Side-chain changes in a minibinder against zebrafish COQ10

The target was the mitochondrial coenzyme Q-binding protein COQ10 homolog of Danio rerio, or possibly one domain of it: LSSCGILETRRVSLPPPPSASSQMVPSRSFINLTAPLIMRRMEYSESRSINYSPEQMYDVVANVEQYQQFVPWCKKSKVTRGRNGDMRAQLEIGFPPIVERYTSEVTVIPNHQVRAVCTDGSLFNHLETLWRFTPGAAGQSCNVEFFVTFEFKSLLHSQLATMFFDEVVKQMVNAFETRAKKLYGTGVHRQQASLRRAI

The starting design was a 73-residue minibinder: ETREERIERNYREFERVSDKFFRARGRYSPEGLARFLRLLRLLLEEDTEDDLRFFFLVLGFLKWVFEEFEREQ

This is the structural model for those sequences.
């Protein structure tokens, strides 16, 4: 990369804090260790450019039944197909000895979108993820967008989760990208493999 | 093992793993780590079944991330 510290962060902009309402707060009236200023429902989004096509990345993400083969925290994934391509996914997530089981209702727009809504997780009041895939700037590339909204039943769980959830998402996207490499190869390896088979 | 002994054992294990995780990832200041550990102490003191399940889910994830960081080095 050409710029040091680029990172980038093209953050979704948060509303700015209200500047006009900043006032000198009496220390006792505003210092409250139990004050519920933390939003219960958290949102996170991230996007990444990946050197596989939207169709390829969609295939990796939509194939929920295969998650137990490559998603590090997915111990089991069982899919029941419904009408119109929708799915019900029964997932076990975690690291032994503790896993959390939950069911997600998964709806898709082929090659473009995968949405999952958790319907019965014991720790969650709400968990919804949305993946979108659009063509990237280069051919054979994809802009992968991920959105998640989550709320644990415990506010303390939600507060703790916000402190590392970006790492969860980064590792999830890395797992999908690594799976894509396994399935579709790099350009050089895929090209050589196709040539050998054709010969 | 008493309740308090279990809570302290779990806290120490989490503190050790969190320290490794944050050092390896370079993401939190000392103040941020301290806040994370205070919230974790509150979680362990609630000591419900759901709190223990959440605790072990987080611990497992942080351990896994640290192991991946070491492998990438």
């Amino acid at each position: 990369l050409s710029s040091c510290g680029i990172l980038e962060t093209r953050r979704v902009s948060l509303p700015p804090p209200p500047s006009a309402s900043s006032q000198m707060v009496p220390s006792r009236s505003f210092i409250n260790l139990t004050a519920p200023l933390i939003m219960r429902r958290m949102e996170y989004s991230e996007s990444r450019s990946i050197n596989y096509s939207p169709e390829q990345m969609y295939d990796v993400v939509a194939n929920v039944e295969q998650y137990q083969q490559f998603v590090p925290w997915c111990k089991k994934s069982k899919v029941t197909r419904g009408r119109n391509g929708d799915m019900r996914a029964q997932l076990e997530i975690g690291f032994p000895p503790i896993v959390e089981r939950y069911t997600s209702e998964v709806t898709v727009i082929p090659n473009h979108q995968v949405r999952a809504v958790c319907t019965d997780g014991s720790l969650f009041n709400h968990l919804e993820t949305l993946w979108r895939f659009t063509p990237g700037a280069a051919g054979q590339s994809c802009n992968v967008e991920f959105f998640v909204t989550f709320e644990f039943k415990s506010l303390l769980h939600s507060q703790l989760a916000t402190m590392f959830f970006d790492e969860v998402v980064k590792q999830m996207v890395n797992a999908f990208e690594t799976r894509a490499k396994k399935l579709y190869g790099t350009g050089v390896h895929r090209q050589q493999a196709s040539l050998r088979r054709a010969i | 093992e008493t309740r308090e002994e279990r809570i302290e054992r779990n806290y120490r294990e989490f503190e050790r793993v969190s320290d490794k995780f944050f050092r390896a990832r370079g993401r939190y200041s000392p103040e941020g780590l301290a806040r994370f550990l205070r919230l974790l102490r509150l979680l362990l003191e609630e000591d419900t079944e759901d709190d223990l399940r959440f605790f072990f889910l987080v611990l497992g994830f942080l351990k896994w991330v640290f192991e991946e960081f070491e492998r990438e080095q």

The site centred on a helical stretch of the target bearing His157, Leu160, Met163, Phe164 and Glu167. Beside it lay strand residues, including Phe95, Ile98 and Glu100, and a loop containing Trp73. All three binder helices made contact.

Every structure and change in binding described here was predicted by computer, and none was measured. Each round altered the parent sequence, meaning the best binder design up to that point.

1. Alanine in place of Phe36, alanine in place of Asp50 and asparagine in place of Asp51 were tried together. On the target, Phe36 had touched Leu160, Met163 and Phe164, Asp50 had touched Leu123, and Asp51 had hydrogen-bonded to His157. The ranking hardly moved, and the parent sequence stayed. Asn51 preserved the hydrogen bond, while binder Phe14 and Phe22 reached target Phe164, perhaps compensating for the missing ring.

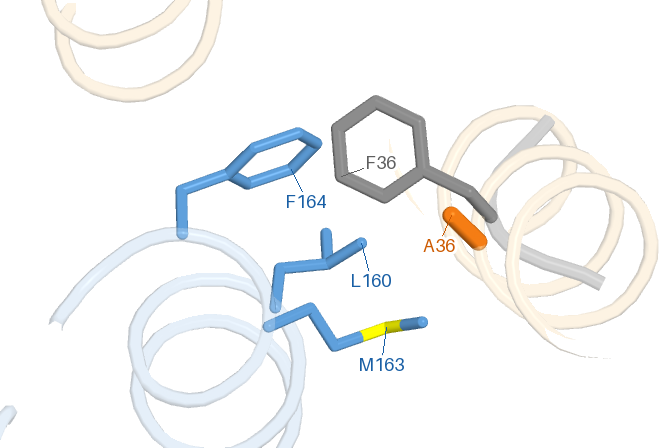
Alanine (orange) in place of Phe36 (gray), with target Leu160, Met163 and Phe164 in blue. The close-ups each come from a single predicted structure, whose polar contacts are dashed; only those that persist from model to model count as bonds in the text.

2. The mutation was glutamine in place of Val58, which had rested against target Phe164. The variant ranked far lower and was dropped. It could not be placed reliably on the target, possibly because a polar amide suited this hydrophobic patch poorly.

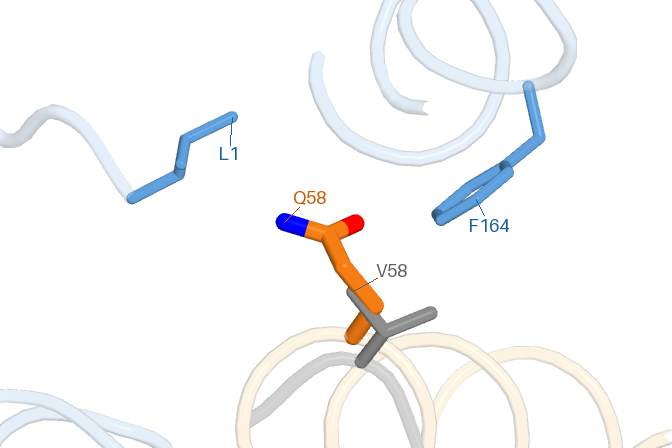
Glutamine in place of Val58, with target Leu1 and Phe164.

3. This round put tryptophan in place of Phe36, phenylalanine in place of Asp50 and arginine in place of Leu57. The originals had contacted the target's helix, its Leu123, and its Ile98 and Glu100, respectively. Predicted affinity decreased sharply, and the set was discarded. No dependable binding geometry emerged. Three larger side chains may have crowded the interface, but none could be singled out.

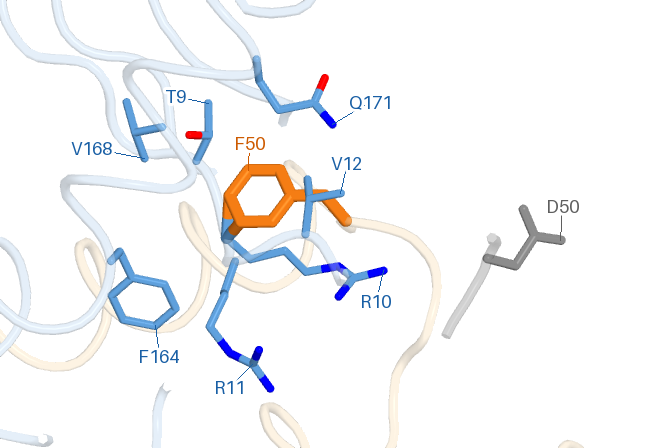
Phenylalanine in place of Asp50, with the old binder overlaid on the new pose, near target Arg10, Phe164 and Val168.

4. Histidine in place of Arg25 and histidine in place of Phe54 accompanied phenylalanine in place of Gly60. Arg25 had formed a salt bridge with target Glu167, Phe54 had met target Phe152, His157 and Leu160, and Gly60 had grazed target Phe95. The combination badly underperformed in silico and was set aside. Its placement was too uncertain for contacts to explain the loss.

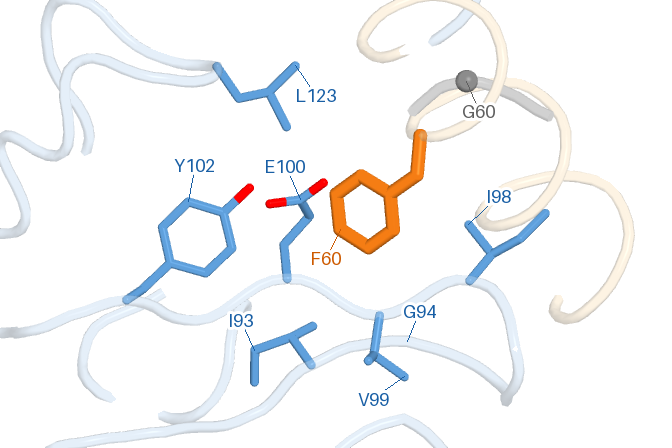
Phenylalanine in place of Gly60, with the old binder overlaid on the new pose, near target Ile93, Ile98 and Glu100.

5. The binder received phenylalanine in place of Tyr11, glutamine in place of Arg27 and arginine in place of Ala34. Only Arg27 had held consistent contacts, salt bridges to target Asp166 and Glu167. Predicted affinity was essentially unchanged, so the parent sequence remained. None of the new residues engaged the target steadily, suggesting that those bridges were dispensable.

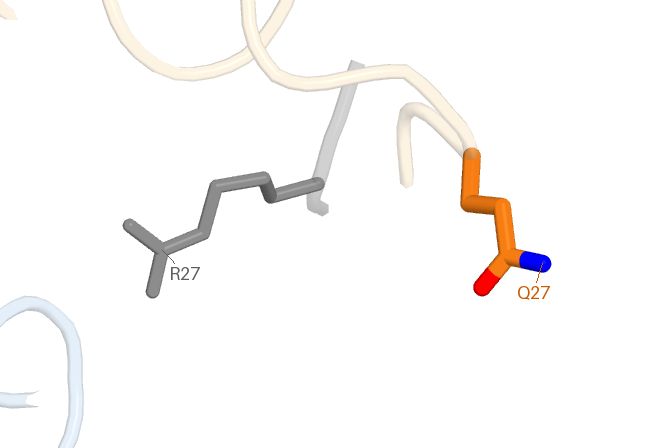
Glutamine in place of Arg27, with the old binder overlaid on the new pose and no target residue near enough to draw.

6. Serine was tried in place of Leu57, which had lain against target Ile98 and Glu100. The variant ranked about level and was not adopted. Ser57 made a backbone hydrogen bond with target Arg10, and binder Phe54 and Phe61 reached target Thr9 and Arg10, respectively. These gains may have offset the lost packing.

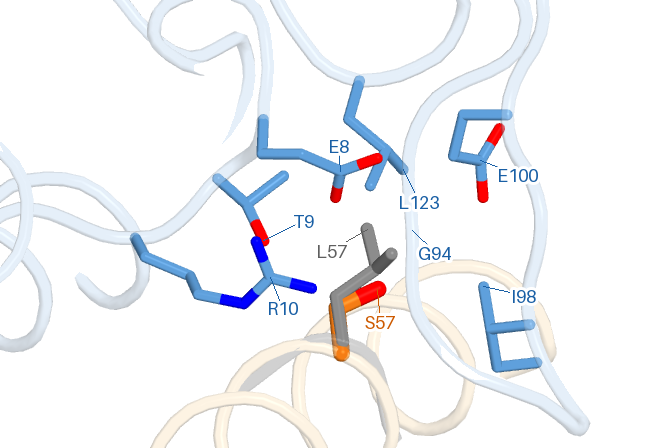
Serine in place of Leu57, with target Arg10, Ile98 and Glu100.

7. Methionine went in place of Leu43, a second-helix residue touching target Leu156 and Leu160. The modelled interaction got stronger, and this variant became the parent sequence. Met43 contacted target His157 and Leu160, while binder Arg53 moved its hydrogen bond from target Val99 to Ser122. A longer, flexible side chain probably fitted the helix surface better while remaining hydrophobic.

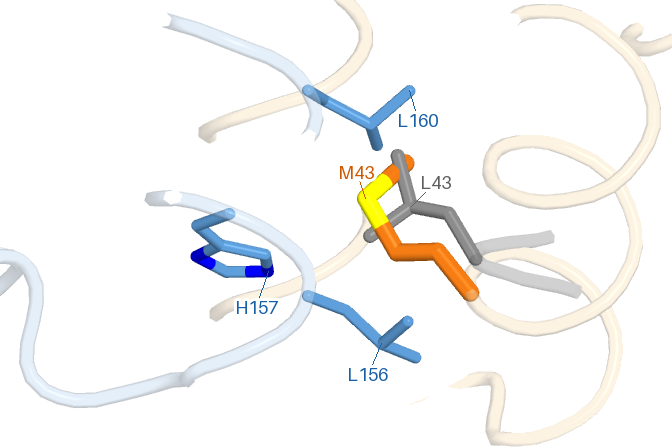
Methionine in place of Leu43, with target Leu156, His157 and Leu160.

8. Alanine in place of Phe36 was tested alone, removing the ring that had spanned target Leu160, Met163 and Phe164. The mutation was expected to hurt and was rejected. Ala36 still touched the latter two but no longer reached Leu160, and binder Phe61 lost contact with target Phe164. A methyl group apparently covered too little of the patch.

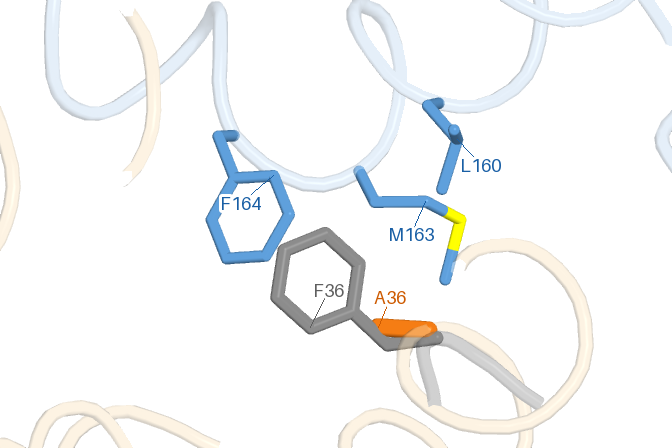
Alanine in place of Phe36, with target Leu160, Met163 and Phe164.

9. Threonine in place of Arg25 joined alanine in place of Phe36 and asparagine in place of Asp51. Their predecessors had engaged target Glu167, the patch around Met163, and His157, respectively. The ranking was much the same, and nothing was carried forward. Thr25 touched target Glu167, Asn51 kept the hydrogen bond, and Ala36 made little contact. The accompanying mutations seemed to offset the alanine's cost, though their shares were unknown.

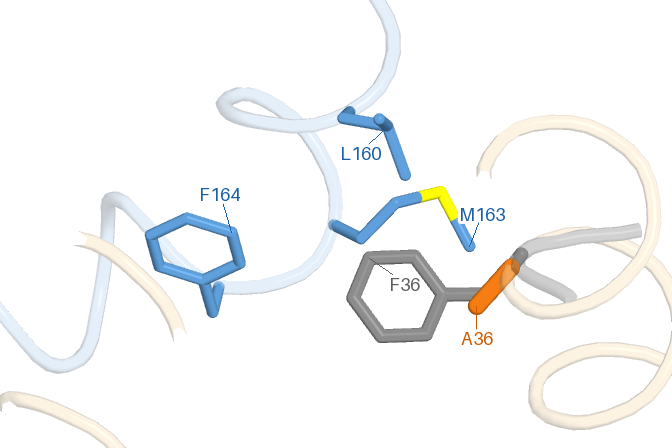
Alanine in place of Phe36, beside target Leu160, Met163 and Phe164.

10. Threonine was put in place of Asp51, the hydrogen-bond partner of target His157. Predicted affinity decreased steeply, so aspartate stayed. Thr51 scarcely reached the histidine. Asparagine had preserved the bond in two neutral combinations, which suggested that a well-placed polar group mattered more here than negative charge.

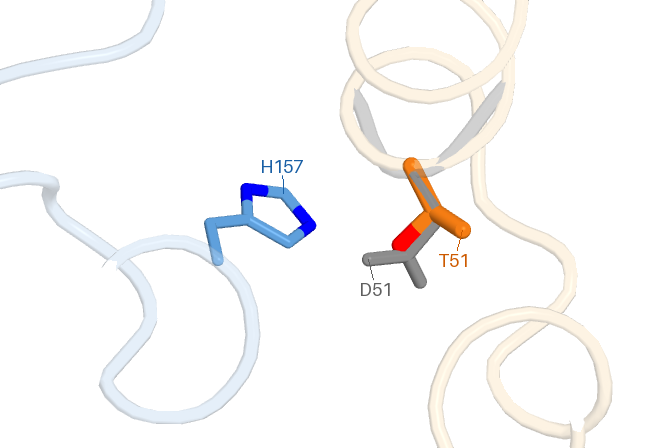
Threonine in place of Asp51, with target His157.

11. This round combined glycine in place of Leu40, arginine in place of Leu42 and alanine in place of Asp50. The leucines had only brushed target Leu160 and Leu156, respectively, while Asp50 had contacted target Leu123. The variant ranked slightly higher, and all three mutations entered the parent sequence. Arg42 lay against target Leu156, binder Phe54 took over the Leu123 contact, and binder Arg53 engaged target Ile98 and the Val99 backbone. Trimming position 50 may have made room for its neighbours, but no mutation was isolated.

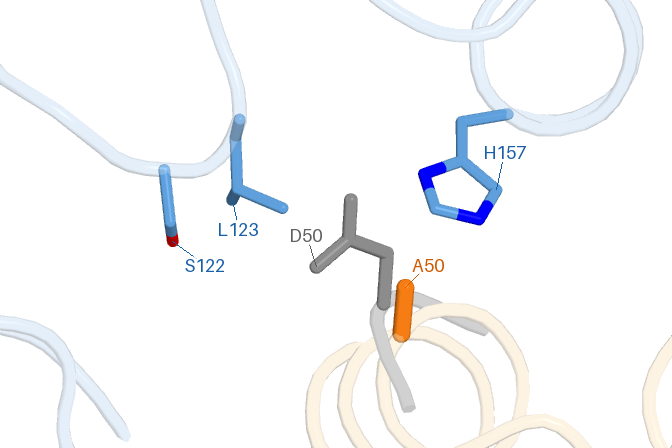
Alanine in place of Asp50, with target Ser122, Leu123 and His157.

12. Histidine in place of Asp51 came with valine in place of Gly60 and tyrosine in place of Phe61. Asp51 had bonded to target His157, Gly60 had skimmed target Phe95, and Phe61 had sat among target Trp73, Phe95, Phe164, Glu167 and Val168. The modelled interaction got weaker, and the parent sequence stood. Val60 met target Phe95 and Tyr61 hydrogen-bonded to the target's Val168 backbone, but His51 merely leaned on His157. Losing that hydrogen bond was one plausible cause.

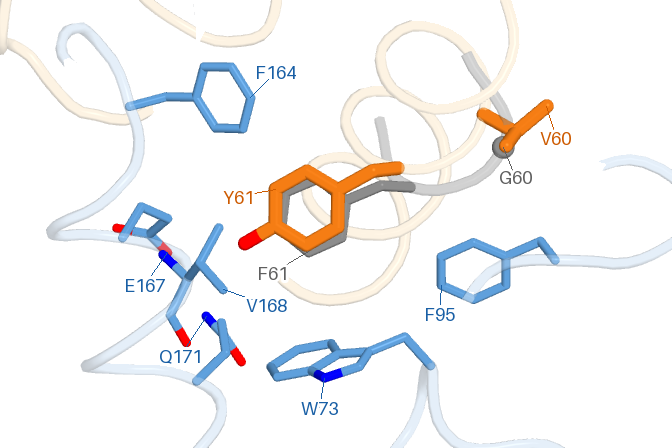
Tyrosine in place of Phe61 and valine in place of Gly60, with target Trp73, Phe95, Phe164 and Val168.

13. Leucine was tried in place of Phe54, whose ring had contacted target Leu123, Phe152, His157 and Leu160. It underperformed in silico and was not kept. Leu54 retained target Phe152 and His157 and gained Leu1, but lost Leu123 and Leu160. The broader aromatic ring probably filled this pocket better.

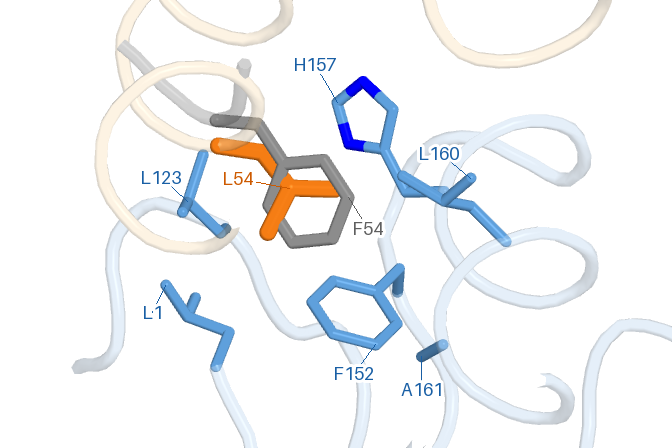
Leucine in place of Phe54, with target Leu123, Phe152, His157 and Leu160.

14. Glutamine in place of Arg27 was tested alone, where arginine had paired with target Asp166. Predicted affinity held about steady, and arginine remained. Gln27 made only glancing contact, while binder Tyr28 engaged target Met163. As in round 5, the loop's charge pairing appeared to add little.

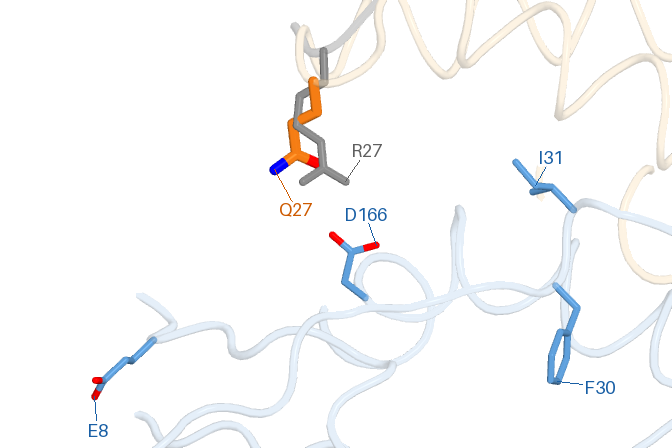
Glutamine in place of Arg27, with target Glu8, Phe30, Ile31 and Asp166.

15. The third helix received phenylalanine in place of Leu57, tyrosine in place of Val58 and isoleucine in place of Gly60. On the target, Leu57 had touched Gly94 and Ile98, Val58 had touched Leu160 and Phe164, and Gly60 had grazed Phe95. The set was expected to hurt greatly and was discarded. Phe57 and Ile60 both met target Phe95, and Tyr58 met target Ala161 and Phe164. However, binder Arg53 lost target Ile98 and binder Phe54 lost target Leu123, so the combined bulk may have unseated the helix.

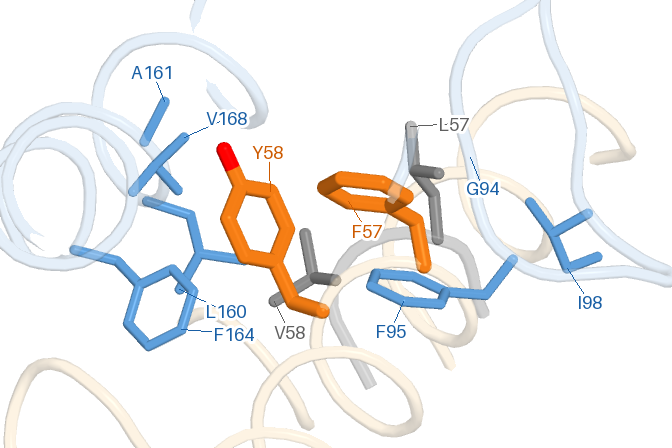
Phenylalanine in place of Leu57 and tyrosine in place of Val58, with target Gly94, Phe95, Ala161 and Phe164.

16. Threonine went in place of Arg25, which had formed a salt bridge with target Glu167. Predicted affinity increased slightly, and the mutation joined the parent sequence. Thr25 rested against Glu167 while binder Arg27 took up the salt bridge. Binder Phe22 and Leu62 also reached target Met163 and Phe164, respectively, so the shorter side chain may have allowed closer packing.

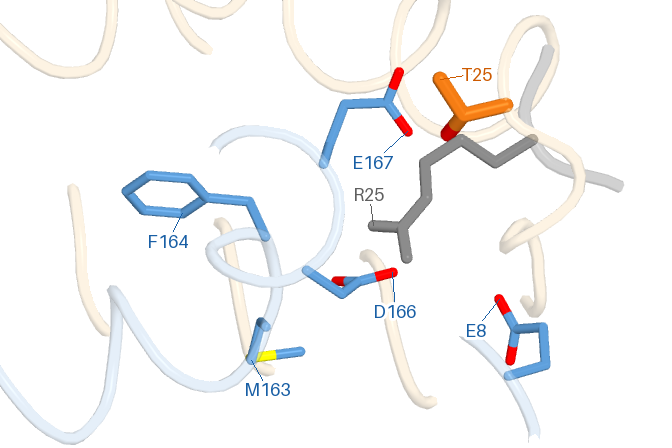
Threonine in place of Arg25, with target Met163, Phe164 and Glu167.

17. Isoleucine was put in place of Gly32, which had lain at the fringe of target Met163. The variant ranked about equally and was not retained. Ile32 made similarly marginal contact, so its extra hydrophobic surface apparently went unused.

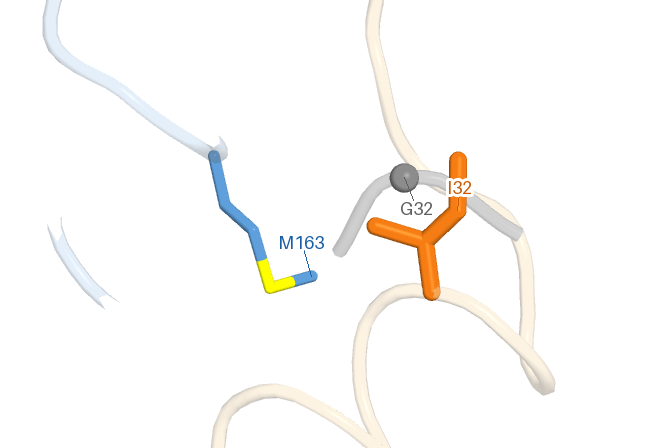
Isoleucine in place of Gly32, with target Met163.

The best design came from round 16 and ranked far higher than the start. It carried Thr25, Gly40, Arg42, Met43 and Ala50: ETREERIERNYREFERVSDKFFRATGRYSPEGLARFLRLGRRMLEEDTEADLRFFFLVLGFLKWVFEEFEREQ

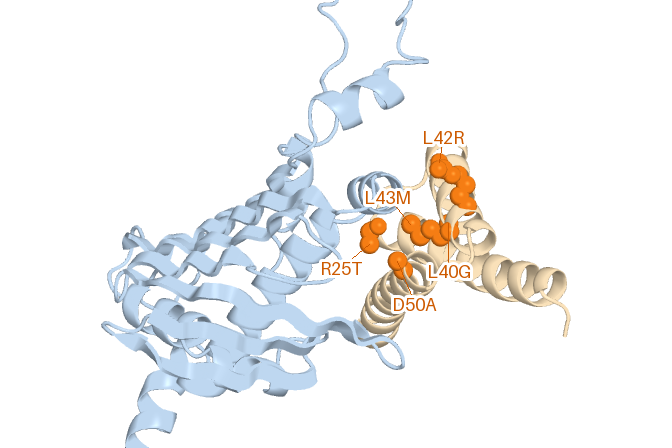
The final complex, with the target pale blue, the binder pale orange and side chains that differ from the start as orange spheres.

Overall, the predictions favored hydrophobic coverage of the target helix around Leu160 and Phe164. On the binder, this meant aromatic rings at positions 36 and 54, methionine over leucine at 43, and compact, nonpolar valine at 58. They also favored a hydrogen bond from position 51 to target His157, supplied by aspartate and, in combinations, by asparagine. Binder Phe61 and Trp64 covered the region around target Phe95, and binder Arg53 paired with target Glu100, although none of these three was tested alone.

Binder positions 27 and 32 seemed tolerant, position 57 accepted serine, and threonine was slightly preferred to arginine at 25. The predictions argued against shrinking the ring at 36 or 54 on its own, placing glutamine at 58, or losing the bond to target His157. They also disfavored every combination that enlarged binder positions 57, 58 or 60, even when the larger side chains made new contacts.